# Shaping a Minibinder Against a Glutaredoxin

A cysteine, the first in the Cys-Pro-Tyr-Cys motif typical of glutaredoxins, is the landmark of the site explored here. The target is a glutaredoxin from a Deltaproteobacteria bacterium, possibly one domain of the full protein, and the binder has 91 residues. Every structure and binding effect described here is predicted rather than measured.

Target sequence: MSIFRRLFASRPSGPPEDPQDLARRLGVPAPDRRRKLVLYKFDSCPYCRRVLRTLDELAVEVDLRDTLQDRHHGTALFELTGRTQVPCLVIDGTPLFESSDIVDWLRSYAAHARAA

Starting binder: QSKKEIYYRFAIREYAKFQSLQSNRGELSKKILALLFANSIDIIKDFLDENGLDEDDDDDDDDDDAVKEIKDLLKAFEQYFDFYADALKKR

Here is the predicted structure of the unmutated complex.
């Protein structure tokens, strides 16, 4: 075995971010398997597609609410946040915007839910 | 590139700008947002109208996914102003 393989093979394959550090950085509840997760989205939004692809890759189940197929979901998002911005992941009632932040949260969630 | 692809990329770019301004300003007035994006919305609507594609129906079997996505982006643009108008009625 080459020295390069030994050096790189010893890197941890755990979650990308510590749940408590992530929660402090994003201002949302920490990744935990008991969280109630709702994602507001519509399929034609490229930022939503990134989050939806991540959910599929991680096999994470989330309550999906399409804001264009059902106006009531758009109204609920607007009343909660004052915005129509999607994707929005609602974690125990706390909204998290920005697809990159949502992906980071979901990756940590998937790693810790499985490890627990 | 097809004309539909050009309008799709235009709609995506304008929607991203709209979302950024909505996020950065919080409750930016609908008048300011409407003024900033009125021409963009009209360009998208005119494209749909000129091609007989502007009906807001449940016909999801369009032959071109780009048209469906343009319509969806236009609906998302307009949803903000509809919900904001509804909120103002309750003041």
């Amino acid at each position: 075995m080459s020295i390069f393989r030994r050096l790189f093979a010893s890197r941890p394959s755990g979650p990308p971010e510590d749940p408590q550090d992530l929660a402090r950085r994003l201002g949302v509840p920490a990744p935990d398997r008991r969280r109630k997760l709702v994602l507001y989205k519509f399929d034609s939004c490229p930022y939503c597609r990134r989050v939806l692809r991540t959910l599929d890759e991680l096999a994470v189940e989330v309550d999906l609410r399409d804001t264009l197929q059902d106006r009531h979901h758009g109204t609920a998002l607007f009343e909660l946040t004052g915005r129509t911005q999607v994707p929005c992941l609602v974690i125990d009632g706390t909204p998290l915007f920005e697809s990159s932040d949502i992906v980071d949260w979901l990756r940590s969630y998937a790693a810790h839910a499985r490890a627990a | 590139q097809s004309k539909k692809e050009i309008y799709y990329r235009f709609a995506i770019r304008e929607y991203a700008k709209f979302q950024s301004l909505q996020s950065n300003r919080g409750e930016l007035s609908k008048k300011i947002l409407a003024l900033l994006f009125a021409n963009s919305i009209d360009i998208i609507k005119d494209f749909l109208d000129e091609n007989g594609l502007d009906e807001d129906d449940d016909d999801d079997d369009d032959d071109d996914d780009a048209v469906k996505e343009i319509k969806d982006l236009l609906k998302a643009f307009e949803q903000y102003f509809d919900f904001y108008a509804d909120a103002l009625k309750k003041r």

Each trial alters the parent, meaning the best design so far, and is judged against it. Changes are always in the binder, and target residues are identified as such. The starting binder has no reliably predicted position on the target.

## The binder's first and third helices

Problem: In trial 1, does Q19M/D82E push the predicted affinity up or down?

Solution: Down. Methionine replaces a polar amide in helix 1, and an acid in helix 3 lengthens. Neither design docks convincingly, so contacts cannot explain the drop.

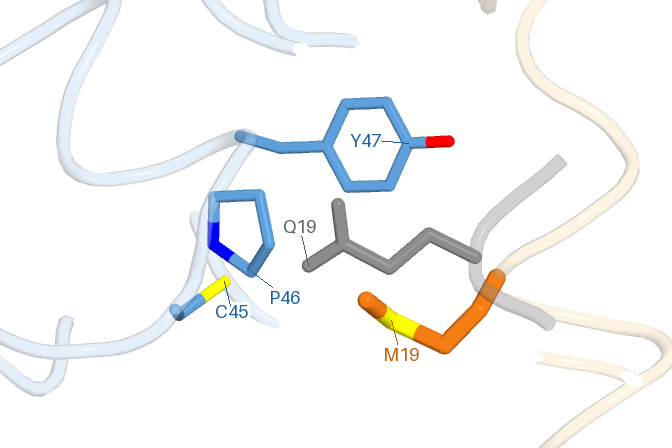
Q19M near target C45, P46 and Y47, with the old binder laid onto the new pose; the old side chain is gray, the new one orange and target residues blue. Only one of the repeated predictions is pictured each time, with dashes for its possible hydrogen bonds; the description keeps to bonds found in a majority of the models.

Problem: What is your best estimate for trial 2: does Y15M/Y84N strengthen, weaken or preserve binding?

Solution: It weakens binding, by this estimate. Helices 1 and 3 each lose an aromatic ring, and the binder's placement stays uncertain.

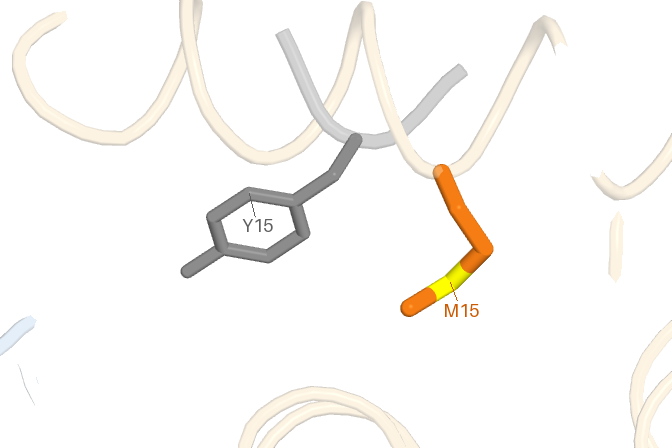
Y15M, with the old binder laid onto the new pose and no target residue close enough to draw.

Problem: After Y84D in trial 3, does the binder hold the target more or less avidly?

Solution: Less avidly, the prediction suggests. A small acid replaces the ring, this time alone. Aromatic bulk may matter here, though there is no dependable pose to show why.

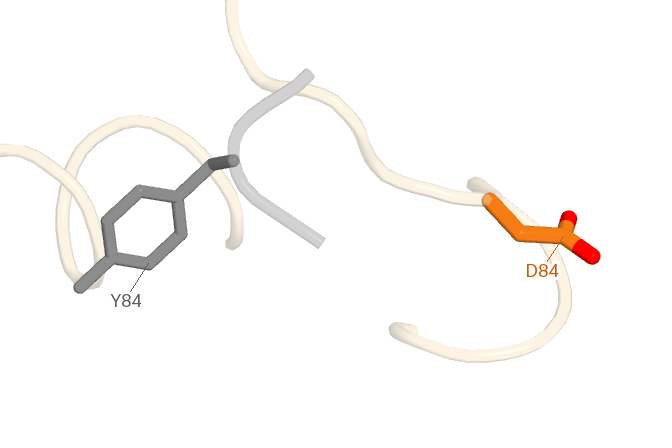
Y84D, with the old binder overlaid on the new pose and no target residue nearby.

Problem: Would you expect D82Y, in trial 4, to raise or lower affinity?

Solution: Predicted affinity falls. Trading a charge for a ring in helix 3 leaves the docking unresolved and the cause unclear.

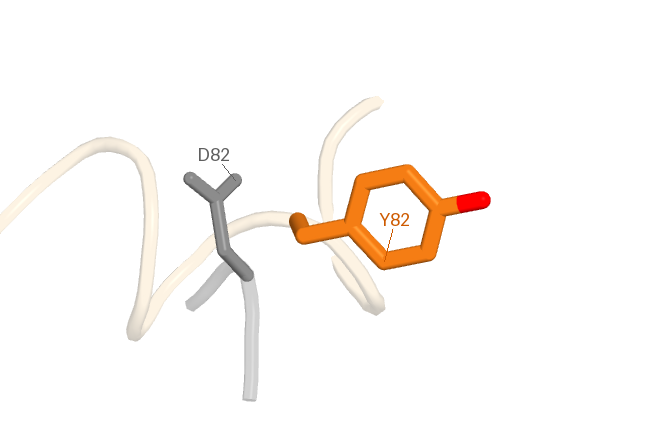
D82Y, with the old binder overlaid on the new pose and no target residue within drawing range.

Problem: Does F83M, in trial 5, strengthen, weaken or preserve binding?

Solution: It weakens modelled binding. Methionine keeps this helix 3 position hydrophobic but is more flexible, and the binder still finds no definite seat.

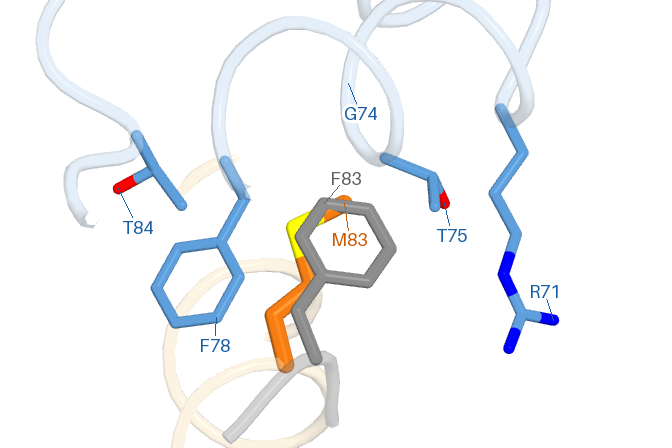
F83M with target R71, G74, T75, F78 and T84.

Problem: With Q22T in trial 6, is binding more or less avid?

Solution: Less avid, as computed. Threonine shortens the reach of a polar side chain in helix 1, but no trustworthy contacts are available to interpret. The starting binder remains the parent.

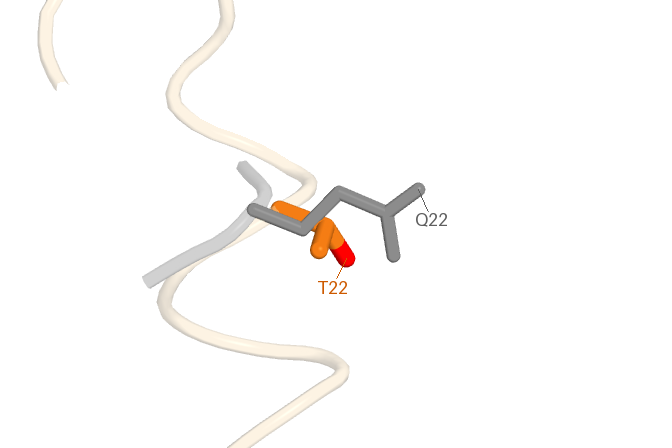
Q22T, with the old binder laid onto the new pose and no target residue nearby.

Problem: In your opinion, does F83I in trial 7 move affinity up or down?

Solution: Up, in the prediction, and F83I is carried forward. The binder now takes a defined position, with I83 against target G74, T75 and F78. Glycine leaves a shallow space on a helix surface, which compact, branched isoleucine may fill better than either phenylalanine or methionine.

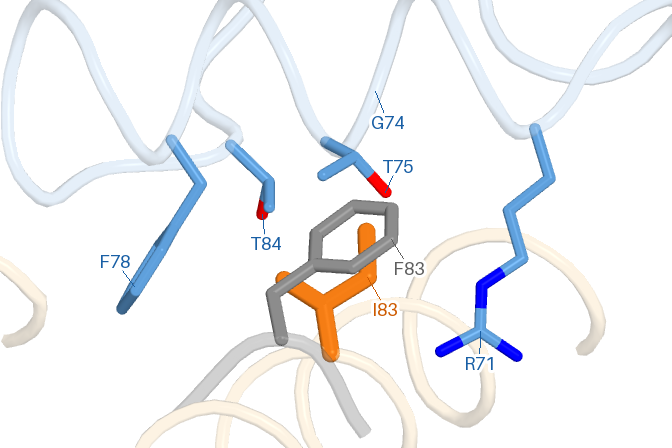
F83I with target R71, G74, T75, F78 and T84.

## The edges of the interface

Problem: Would you estimate that R25S, in trial 8, strengthens, weakens or preserves binding?

Solution: It preserves binding, by this estimate, and the parent stays. The binder's loop loses R25's hydrogen bond to the target T81 backbone, while binder S23 gains one to target Q85. The two may offset each other.

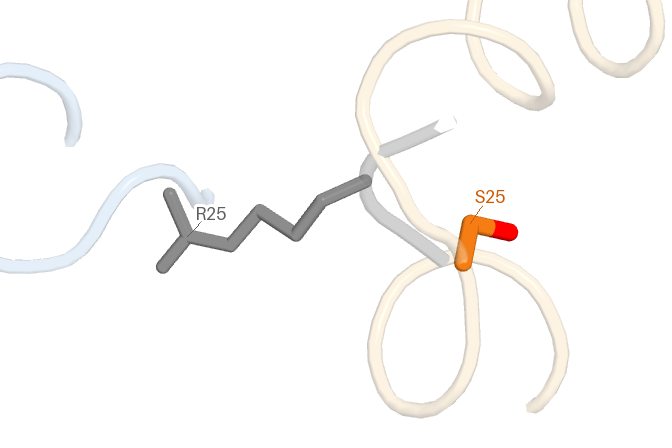
R25S, with the old binder overlaid on the new pose and no target residue close enough to draw.

Problem: After D82E alone in trial 9, does the binder bind more or less avidly?

Solution: Apparently neither; predicted binding looks unchanged. Glutamate keeps the backbone hydrogen bond to target R71 and adds a salt bridge, while binder K75 reaches target L68. Exposed ion pairs compete with water, which may be why this adds little. The change is not kept.

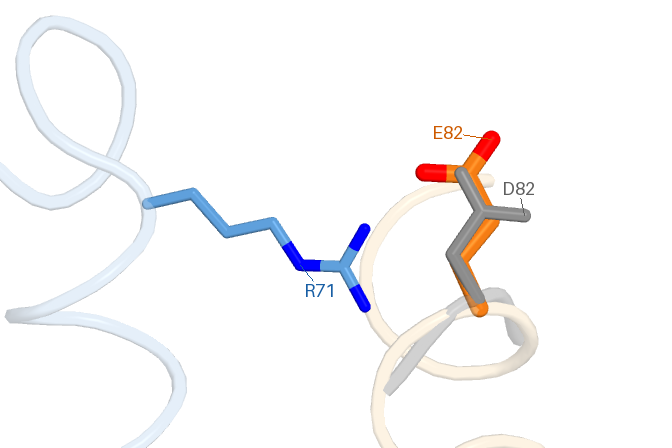
D82E with target R71.

Problem: Does E5W, in trial 10, push affinity up or down?

Solution: Neither direction, as modelled. E5 in helix 1 has no lasting partner on the target, whereas tryptophan rests on target I3. That terminal segment may be too mobile to reward the contact, and the parent stands.

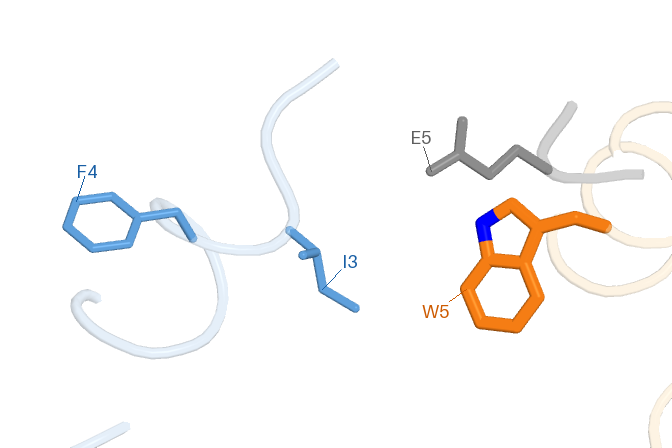
E5W with target I3 and F4.

## Around the target's cysteine loop

Problem: What is your estimate for E69D in trial 11: stronger, weaker or preserved binding?

Solution: Much stronger, by this estimate, so E69D joins the parent. E69 in helix 3 lies against target S44 and pairs with target R49. Aspartate keeps that salt bridge, hydrogen-bonds to S44 and touches target F4.

The pose also shifts. Binder Y15 settles onto target S44, C45 and P46, while binder I12, A16 and Q19 give up packing on target P46, Y47 and Q85, respectively. The shorter side chain may allow a better overall seating.

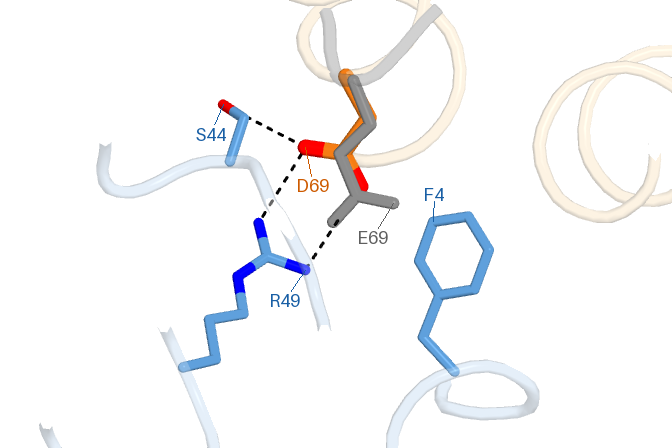
E69D with target F4, S44 and R49.

Problem: After A16D/Q79I in trial 12, is the target bound more or less avidly?

Solution: Far less avidly, the prediction suggests. In the parent, A16 grazes target Y47 and Q79 leans on target L68; now there is no reliable pose. A charge beside the ring or the loss of the amide could be responsible.

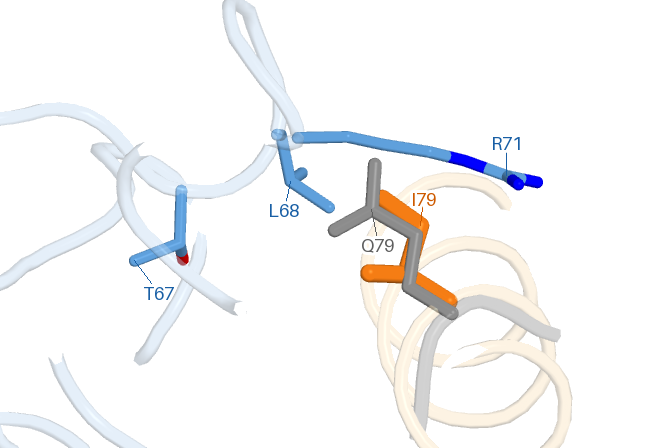
Q79I with target T67, L68 and R71.

Problem: Which way do you think F18R/D69P moves affinity in trial 13?

Solution: Sharply down, as computed, and the docking becomes uncertain. The parent's F18 meets target F42, and its D69 engages target F4, S44 and R49. Arginine puts a charge at an aromatic contact and proline can disrupt a helix, but their effects cannot be separated.

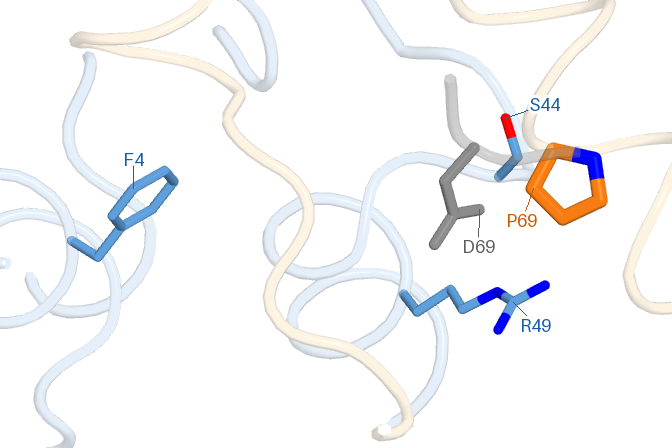
D69P with target F4, S44 and R49.

Problem: Does D72I, in trial 14, strengthen, weaken or preserve binding?

Solution: It greatly weakens predicted binding. D72 in helix 3 hydrogen-bonds to target S44 and nestles against S44 and L68. Isoleucine cannot make that bond, and the defined pose disappears, suggesting that D72 is a polar anchor.

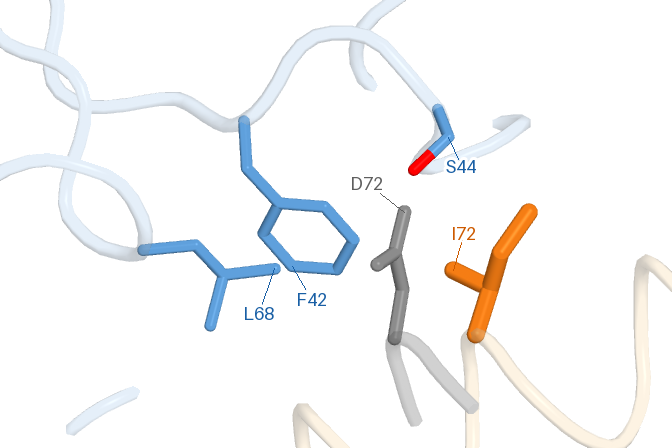
D72I with target F42, S44 and L68.

## Across the target's F78, T84 and cysteine loop

Problem: With A11M/Y84T in trial 15, does the binder bind more or less avidly?

Solution: Less avidly, as modelled. M11 loses alanine's contact with target F4. Binder Y84 spans target F78 and T84, but threonine reaches only F78. The pose shifts, taking binder Y15 off target S44, C45 and P46 and restoring the I12, A16 and Q19 packing lost in trial 11. Either change could contribute.

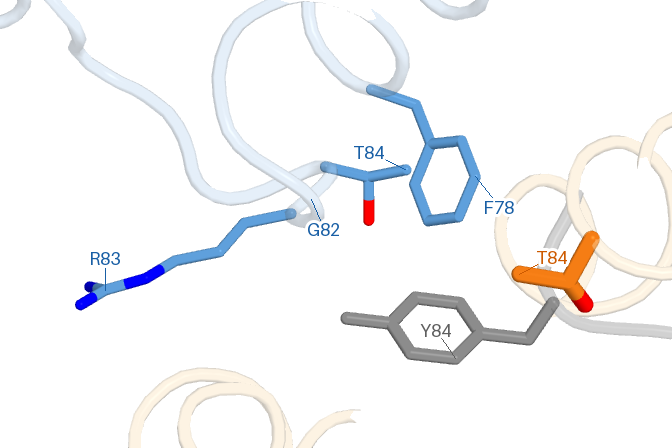
Y84T with target F78, G82, R83 and T84.

Problem: I'd welcome your opinion on trial 16: does D69A/Y80S push affinity up or down?

Solution: Far up, in the prediction, and both changes are carried forward. A69 only brushes target S44, so the salt bridge to target R49 is evidently dispensable here. Y80 hydrogen-bonds to the backbone of target T84; S80 bonds to that threonine's side chain and still packs against it.

Binder Q19 gains packing on target Q85, and binder Q22 gains hydrogen bonds with target R83 and T84 while losing one to V86. Binder Y15 and F18 release target S44 and F42, respectively. Smaller side chains may let the target's loop fit more closely, though neither change is tested alone.

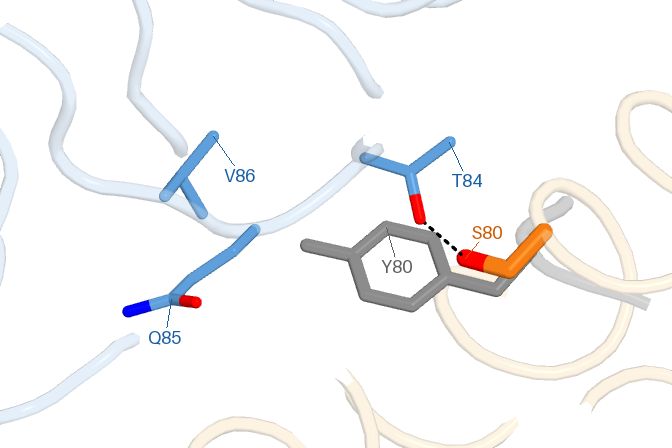
Y80S with target T84, Q85 and V86.

Problem: Would you estimate that I70T, in trial 17, strengthens, weakens or preserves binding?

Solution: It weakens binding greatly, by this estimate. Neither side chain at this helix 3 position steadily touches the target, so the effect is probably indirect, perhaps through the binder's own packing. Binder Y15 leaves target C45 and P46, and binder Q19 leaves target Y47. New contacts from binder I12 and Q22 apparently fail to compensate.

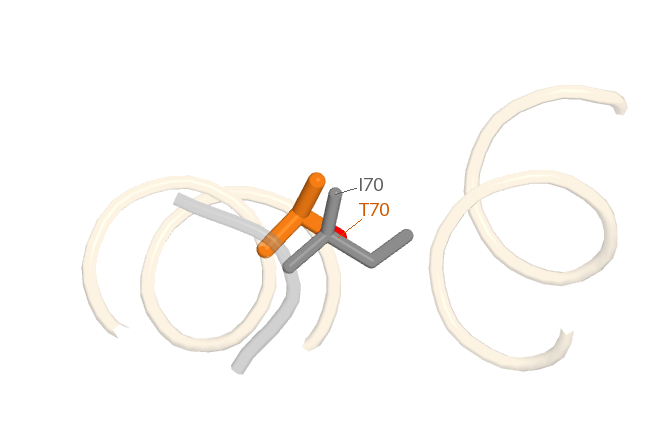
I70T, with no target residue close enough to draw.

Problem: After Q79I alone in trial 18, is binding more or less avid?

Solution: Much less avid, as computed. In this parent, Q79 hydrogen-bonds to the target T67 backbone and lies against target R71. Isoleucine packs on target L68 and R71 but cannot supply the bond. Binder Y15 and Q19 again lose their hold on target C45, P46 and Y47, so the amide may help align the interface.

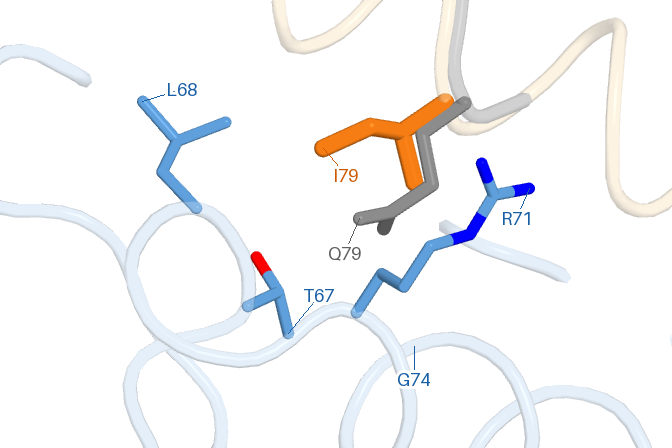
Q79I with target T67, L68, R71 and G74.

Problem: Does Y15F/A16S, in trial 19, send affinity up or down?

Solution: Steeply down, in the prediction. Y15 covers target F42, C45 and P46, whereas phenylalanine retains only F42. Where A16 grazes target Y47, serine packs and hydrogen-bonds. The pose shifts, and binder Q19 and Q22 lose contacts with target Y47 and Q85, respectively. The missing hydroxyl or the added one could drive this movement.

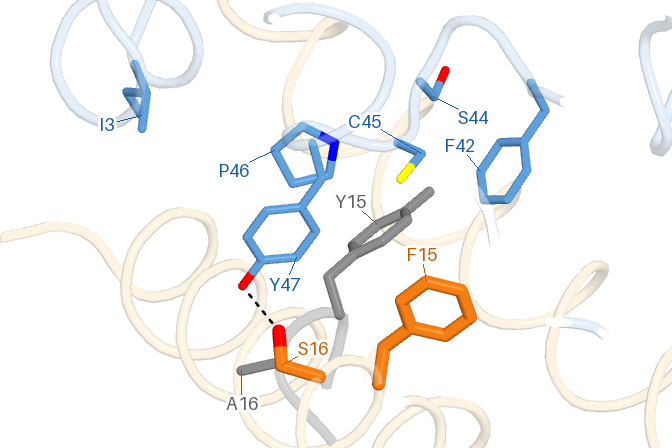
Y15F/A16S with target I3, F42, S44, C45, P46 and Y47.

## What this target wants from a binder

The best design comes from trial 16 and carries E69A/Y80S/F83I relative to the start. Its interface is confidently modelled, and its predicted binding is far better.

Final binder: QSKKEIYYRFAIREYAKFQSLQSNRGELSKKILALLFANSIDIIKDFLDENGLDEDDDDDDDDDDAVKAIKDLLKAFEQSFDIYADALKKR

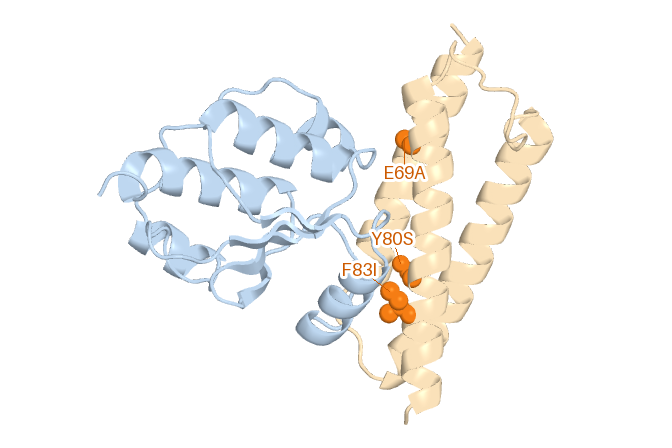
The whole final complex, with the target pale blue, the binder pale orange and side chains that differ from the start as orange spheres.

On binder helix 1, the predictions favor tyrosine at 15 over target F42, C45 and P46. Glutamines at 19 and 22 supply hydrogen bonds along the target's R83 to V86 loop, and binder I12 meets target F4 and F8.

On helix 3, they favor compact, hydrophobic I83 against target G74, F78 and T84, with aromatic Y84 alongside. They also favor polar side chains where specific hydrogen bonds form: binder D72 to target S44, and binder Q79 to the target T67 backbone. Small residues at 69 and 80 do well as a pair, while binder D82 and D86 complement the charge of target R71.

The predictions argue against hydrophobic replacements for D72 or Q79, small polar replacements for Y84, and threonine at 70, even though that position makes no steady target contact. Added contacts at the rim bring little, and variants that pull binder Y15 off target C45 and P46 consistently fare worse in the models.